A nanobody on hemolysin from Enterococcus faecalis, one change at a time

The surface of hemolysin that this binder covers is part greasy and part charged. Aromatic side chains from its strands lie beside a short stretch of helix that offers more hydrophobic surface, and acidic residues sit around them. A good partner therefore has to bury oily groups in the middle and answer negative charge at the edges. The target may be a single domain of the full protein, and the binder is a nanobody, a single antibody domain that reaches its target mainly through three loops, CDR1, CDR2 and CDR3. Residues are numbered sequentially along each chain as shown.

Target, hemolysin: SNADEVENLYTQVADNEYLVQGRMLIDEFNEVFETDLHMSDVDTMAGYLITALGTIPDEGEKPSFEVGNIKLTAEEMEGTRLLVLRVHFYDEE
Starting nanobody: QVQLVESGGGLVQPGGRLRLSCAASGFKGRPFSAQWYRQSPGTERELVAAIRFQIGRTDYGDSVKGRFTISRDNAKTTVYLEMNSLKPEDTATYYCSARQFGVSYWGRGTQVTVSS

Predicted starting complex, target first:
Amino acid sequence: SNADEVENLYTQVADNEYLVQGRMLIDEFNEVFETDLHMSDVDTMAGYLITALGTIPDEGEKPSFEVGNIKLTAEEMEGTRLLVLRVHFYDEE
Amino acid sequence: QVQLVESGGGLVQPGGRLRLSCAASGFKGRPFSAQWYRQSPGTERELVAAIRFQIGRTDYGDSVKGRFTISRDNAKTTVYLEMNSLKPEDTATYYCSARQFGVSYWGRGTQVTVSS
């Protein structure tokens, strides 16, 4: 419903760390976090991470994928659906 | 409260150099990008340089490519604009901006005057 769309697509949990809804579009993620992730035929952050991992994680498994200075973790699954990603931005040295 | 404070402007001869600084404070977490803009009287504000911290990318306006460099200090609290081979047409008020979550914050500007 429209009431469920009041939730933020992301929540900051530390200075360089966020929880991101799997349904967040890659384009929205790039706009908000000023990144340039891209992947052919994939629209959502959940799709991005699942495709990058190459498998669908079991609940509780929490595998990670790193791209550039960004670490994406499958934080919360519901069945085969990735609901929440953990996102960490590393500083370059 | 987010604050951006520019410094380093001044009067310089053609061919000279200046380094502008932009000190940032009050952000919750780090800003995602920073920019330098400039504006001369009677003109629109022009993007000079940008840095996107999350991916380490810099971009420059065509008129300053090869002459200006945007960078950030190790503490990630100050953004710089190194200005080399300065020309009279670079005369302008230079403004620092920084963005986080789609919101832009602006400094008050610092004057750069390139004149004999």

Structures and outcomes alike are computed, not measured: a model judges how well each interface holds together, and nobody has tested the binding.

In the starting design, F32 in CDR1 lies against the target's Y18, V32, F33 and E34, and F101 in CDR3 meets Y10, Y18 and V32. Around this greasy center, the binder's R30 forms a salt bridge with D91, R99 forms another with E34, and S33 hydrogen-bonds to E34. In CDR2, Q54 rests on F89 and I55 on T35 and D36. K76, in the framework, lies against D91. Each trial changes the best design so far, called the reference.

Trial 1 is Q54N, in CDR2. Q54 lies against the target's F89 and makes no hydrogen bond; asparagine keeps the amide group on a shorter side chain. The new design is more likely to bind, by the model, and becomes the reference. N54 stays against F89 and its side chain adds a hydrogen bond to the backbone of F33. The shorter reach probably suits that bond better.

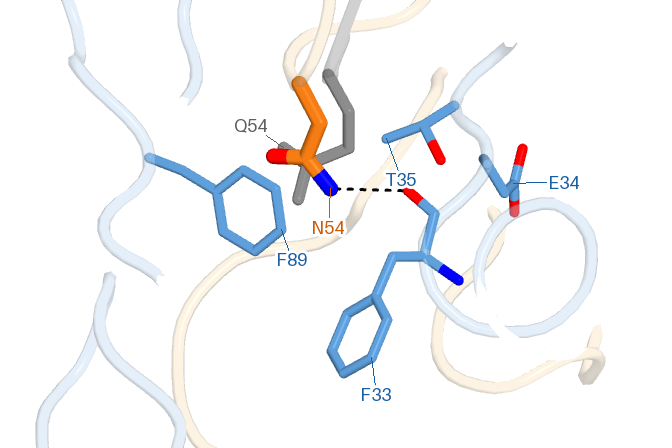
Q54N beside the target's F33, E34, T35 and F89, with the old side chain in gray, the new one in orange and the target's residues in blue. The close-ups each come from a single predicted structure, whose polar contacts are dashed; the description keeps to bonds found in a majority of the models.

Trial 2 is F32Y, in CDR1. F32 is buried against Y18, V32, F33 and E34 of the target, and tyrosine keeps the ring but adds a hydroxyl. By the model, the variant is far less likely to bind, so the reference stands. No clear placement emerges, which leaves no new contacts to read. A likely reason is that the added polar group is unwelcome in a greasy spot.

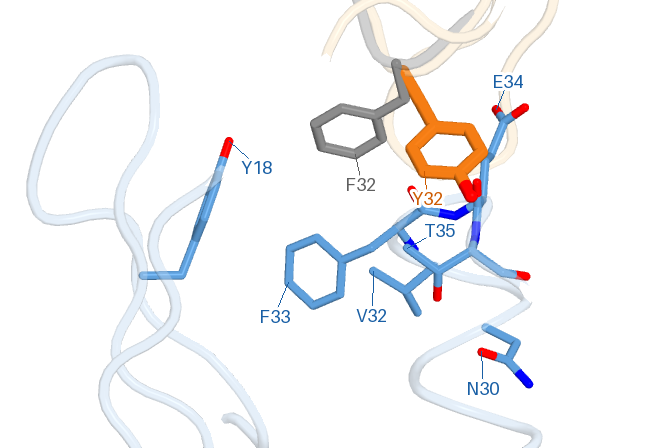
F32Y, laid onto the earlier design's pose, near the target's Y18, N30, V32, F33, E34 and T35.

Trial 3 makes the same kind of swap at another position, F53Y in CDR2. F53 sits at the margin, just grazing the target's N69. This time the model sees practically no difference in the likelihood of binding, and the reference is kept. Y53 grazes N69 just as F53 did, so the hydroxyl seems to cost little where so little is buried.

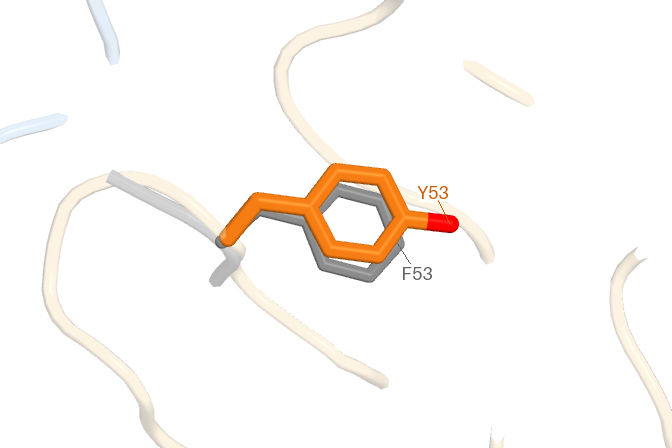
F53Y, with no target residue close enough to be drawn.

Trial 4 is S33T, in CDR1. S33 hydrogen-bonds to the target's E34; threonine keeps the hydroxyl and adds a methyl group. The variant is far less likely to bind, by the model, and is set aside. Its pose is too uncertain to show what T33 touches. Since the hydroxyl is still there, the extra bulk is the likelier problem.

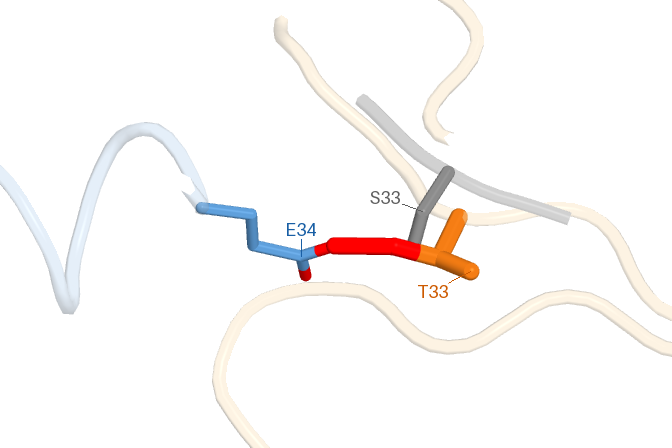
S33T beside the target's E34.

Trial 5 is G29Y, also in CDR1. G29 has no side chain and only brushes the target's Q12 and D15, so a large aromatic ring could add contact. It does, yet the design is less likely to bind, by the model, and the reference does not move. Y29 lies against Q12 and D15, and the backbone of the neighboring R30 gains a hydrogen bond to D15. These contacts do not explain the loss; they show only that more contact is not always better.

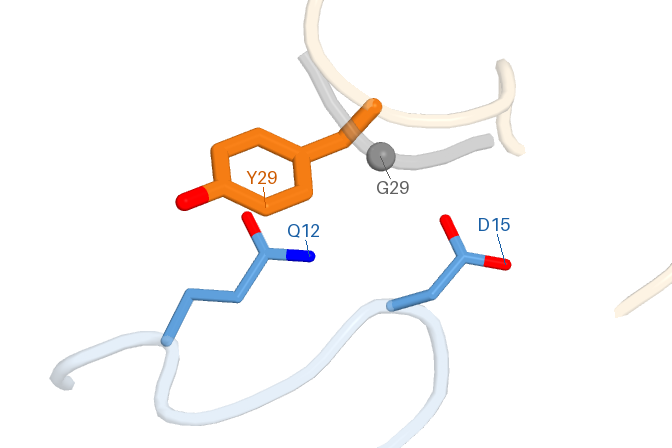
G29Y beside the target's Q12 and D15.

Trial 6 returns to the serine that bonds to the target's E34, with the change S33E. Glutamate is larger and carries a negative charge. Such a binder is far less likely to bind, by the model, and the reference holds. The predicted pose is again unclear. Two acids facing each other should repel, and the added size may hurt as it may have with threonine.

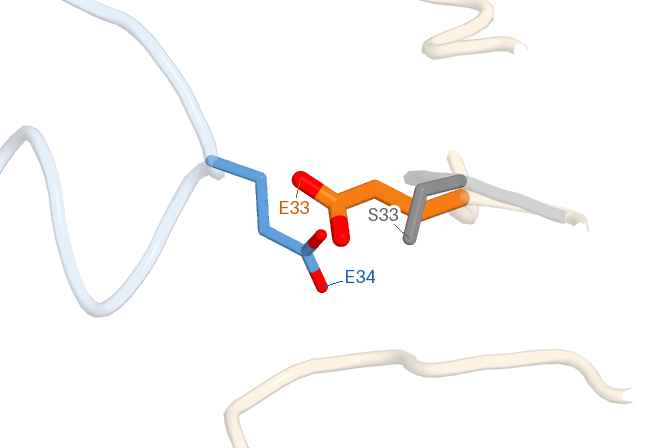
S33E, laid onto the earlier design's pose, beside the target's E34.

Trial 7 makes two changes together, R30D in CDR1 and F53V in CDR2. R30 holds a salt bridge with the target's D91, while F53 only grazes N69. The pair is far less likely to bind, by the model, and neither change is carried forward. No trustworthy contacts remain to compare. Putting an acid where a base faced D91 would be expected to turn attraction into repulsion, but the trial cannot separate that from the effect of F53V.

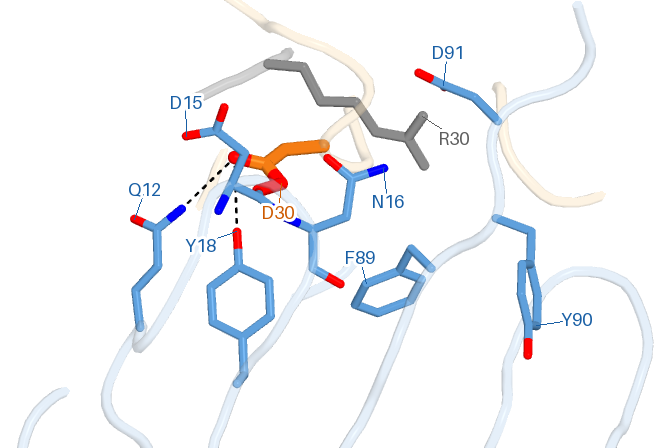
R30D near the target's Q12, D15, N16, Y18, F89, Y90 and D91.

Trial 8 is F53H, at the same marginal CDR2 position, where F53 grazes N69. Histidine is still aromatic, but smaller and more polar. By the model this variant is far less likely to bind, and the reference remains. Its placement is not settled, and the slight contact F53 makes with the target does not explain so large a drop.

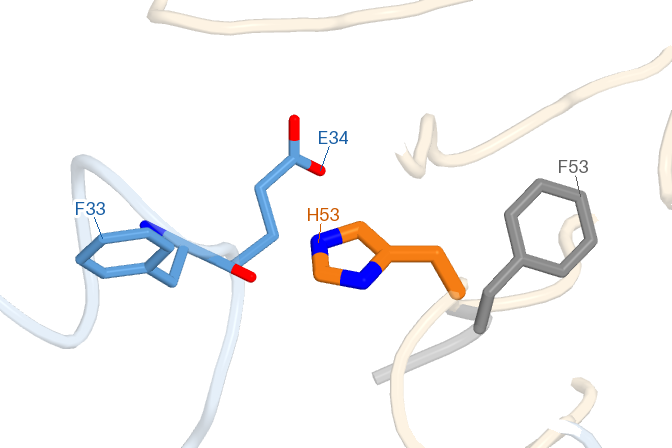
F53H, laid onto the earlier design's pose, near the target's F33 and E34.

Trial 9 joins R30L to F32Y, both in CDR1. The first removes the charge that pairs with the target's D91; the second puts a hydroxyl on the ring buried against Y18, V32, F33 and E34. The double variant is far less likely to bind, by the model, and the reference is unchanged. No dependable pose is found. F32Y alone already gave a loss of this size, so the trial says little about R30L.

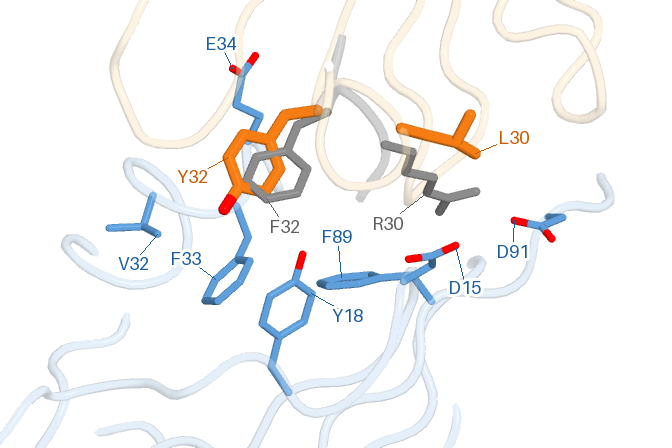
F32Y and R30L, laid onto the earlier design's pose, near the target's D15, Y18, V32, F33, E34, F89 and D91.

Trial 10 is F101L, in CDR3. F101 lies against the target's Y10, Y18 and V32, and leucine is smaller, still greasy, but not aromatic. With it the binder is more likely to bind, by the model, and F101L joins Q54N in the reference. L101 keeps Y10 and Y18 and meets F33 in place of V32, while the backbone of R30 gains a hydrogen bond to N16. A compact greasy side chain seems to fit here at least as well as a ring.

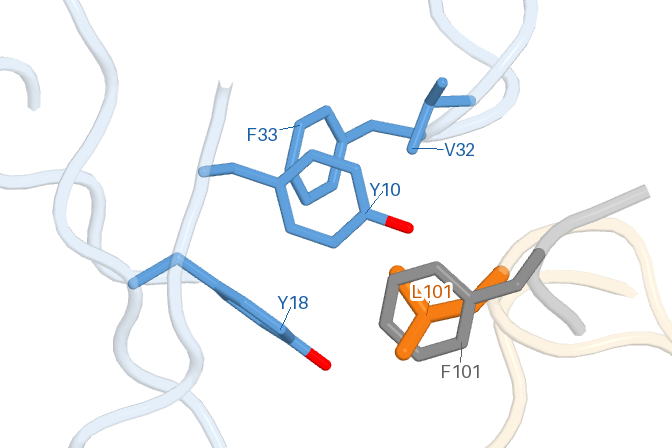
F101L among the target's Y10, Y18, V32 and F33.

Trial 11 pairs G56N in CDR2 with G102L in CDR3. Neither glycine does much: G56 has no steady contact with the target, and G102 only skims V32. Together the changes make the design more likely to bind, by the model, and both enter the reference. N56 now lies against E92, and L102 covers E31 and V32. The added greasy contact with V32 is a plausible gain, but the two changes were not tried apart, so neither can claim the credit.

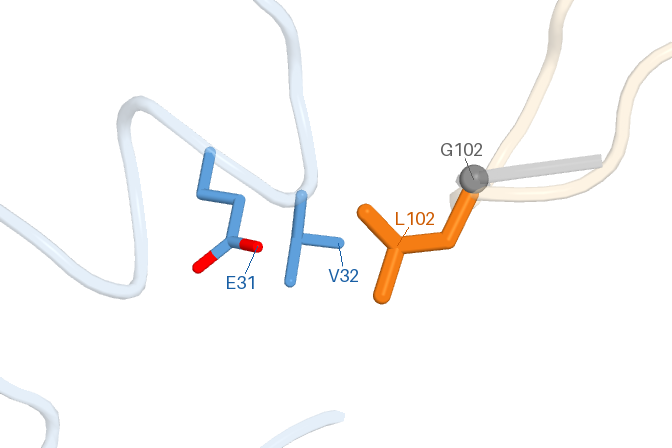
G102L beside the target's E31 and V32.

Trial 12 is G29H. In the current reference, G29 brushes the target's D15 and N16, while the backbones of its neighbors K28 and R30 hydrogen-bond to Q12 and N16. The histidine variant is far less likely to bind, by the model, and is dropped. H29 lies against Q12 and hydrogen-bonds to it, and K76 forms a salt bridge with D91, but both neighboring backbone bonds vanish, along with K28's packing on Q12. The side chain may gain its contact at the loop's expense.

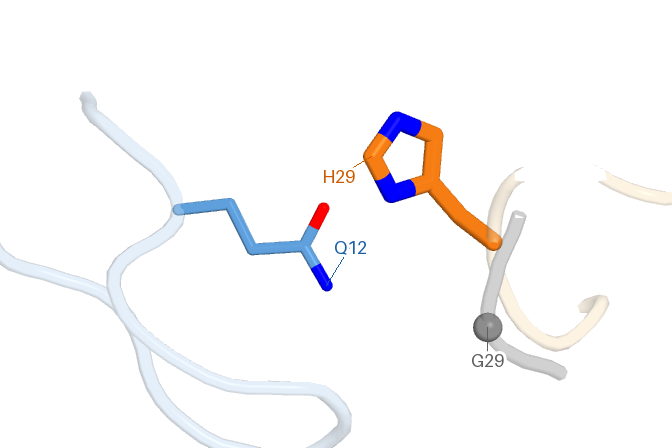
G29H beside the target's Q12, with the old binder laid onto the new pose.

Trial 13 combines G29F in CDR1 with R99P in CDR3. G29 brushes D15 and N16; R99 lies against the target's E34 and forms a salt bridge with it. The pair is far less likely to bind, by the model, leaving the reference as it was. The model offers no clear pose. Proline cannot replace the lost positive charge, but the phenylalanine may also do harm, and the trial does not divide the blame.

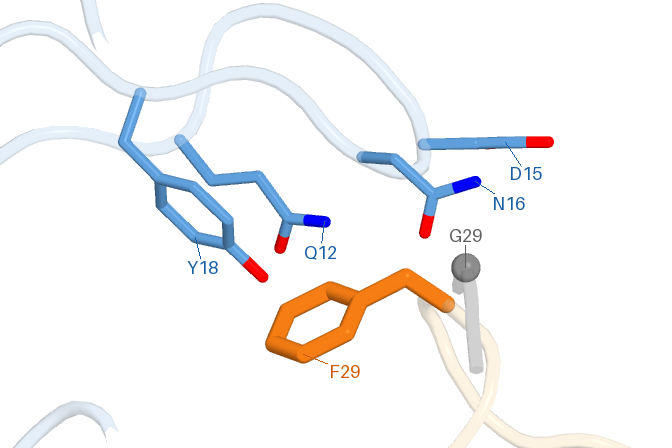
G29F, laid onto the earlier design's pose, near the target's Q12, D15, N16 and Y18.

Trial 14 sets K28T in CDR1 beside L101F in CDR3, which restores the starting residue at 101. K28 lies against the target's Q12 and bonds to it through its backbone; L101 touches Y10, Y18 and F33. The result is less likely to bind, by the model, and both changes are discarded. F101 touches Y10, Y18, V32 and F33, more than leucine did, but T28 only skims Q12 and R30's backbone bond to N16 is gone. The loosened CDR1 contacts may outweigh the fuller ones in CDR3, though the two changes are not separated.

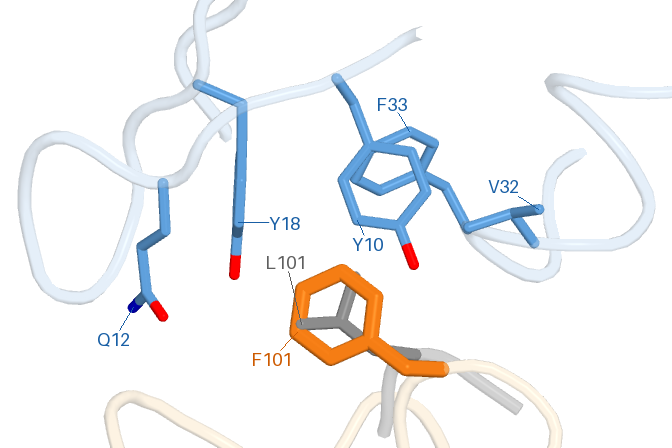
L101F among the target's Y10, Q12, Y18, V32 and F33.

Trial 15 is G29S, the smallest side chain tried at this position, where glycine brushes D15 and N16. The design is less likely to bind, by the model, and the reference stays. S29 hydrogen-bonds to Q12 and lies against D15, yet K28 loses its contacts with Q12 and R30 its backbone bond to N16. As with histidine, new side-chain contact seems a poor trade for those of the loop.

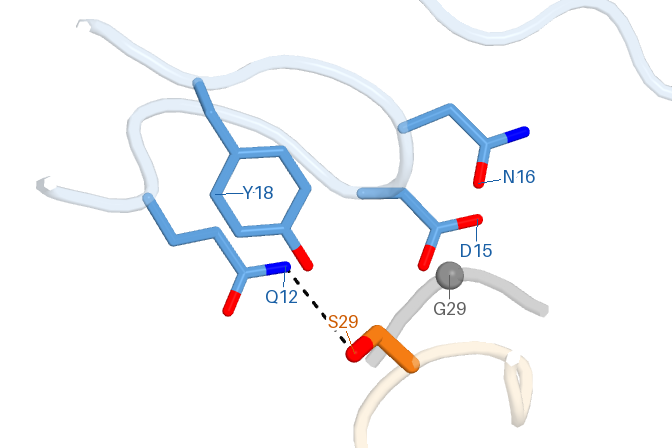
G29S near the target's Q12, D15, N16 and Y18.

Trial 16 is F32L. F32 still lies against the target's Y18, V32, F33 and E34, and leucine is greasy but lacks the ring. The variant is far less likely to bind, by the model, and F32 is retained. With no settled pose, the new contacts cannot be read. Tyrosine failed here by adding polarity, leucine perhaps by losing the flat aromatic face.

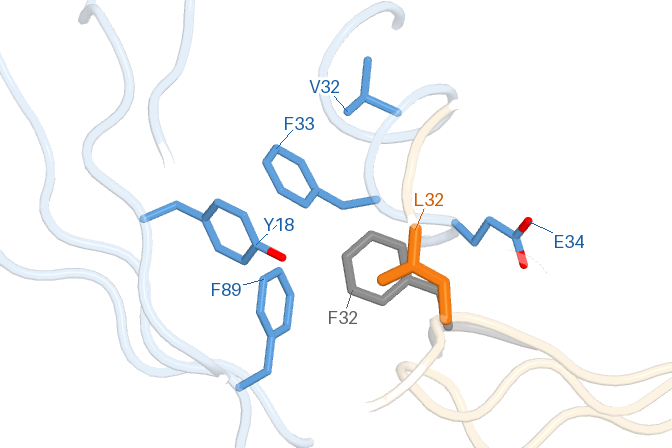
F32L near the target's Y18, V32, F33, E34 and F89.

The best design overall is the reference left by trial 11, carrying Q54N, F101L, G56N and G102L. By the model, it is far more likely to bind than the starting nanobody.

Final nanobody: QVQLVESGGGLVQPGGRLRLSCAASGFKGRPFSAQWYRQSPGTERELVAAIRFNINRTDYGDSVKGRFTISRDNAKTTVYLEMNSLKPEDTATYYCSARQLLVSYWGRGTQVTVSS

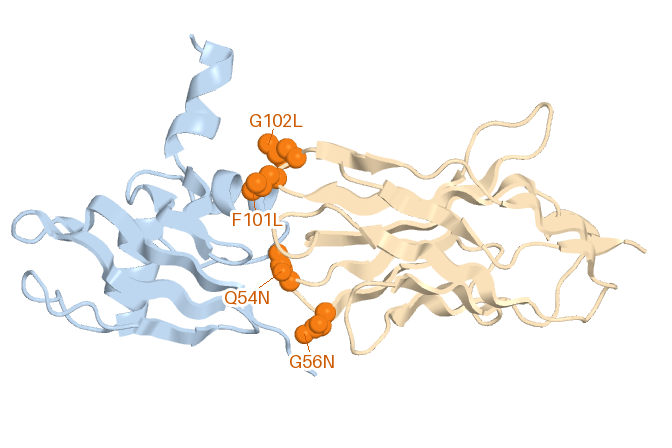
The whole final complex, with the target in pale blue, the binder in pale orange and the side chains that differ from the start as orange spheres.

What this target wants from a binder, as far as the predictions go, is a greasy center with charge-matched edges. At position 32 they favor phenylalanine, against Y18, V32, F33 and E34; both a more polar ring and a ringless side chain fail. At 101 they favor leucine over phenylalanine, so greasy positions are not interchangeable. Leucine at 102 and asparagine at 56 come recommended only as a pair.

Around the center, the target's acids call for positive charge. R30 pairs with D91, R99 with E34, and in the final model R72 pairs with E92. Losing R30 or R99 was tried only alongside other changes, so their worth is inferred rather than isolated. Position 33, facing E34, favors small serine over threonine or glutamate, and an acid there is best avoided.

CDR2 favors asparagine at 54, which reaches the backbone of F33 while resting on F89. Position 53 accepts phenylalanine or tyrosine but not histidine, for reasons the contacts do not show. Glycine is favored at 29: tyrosine, histidine and serine each gained contacts there and still did worse, and phenylalanine failed in a pair. A new contact is worth having only if it leaves the good ones around it in place.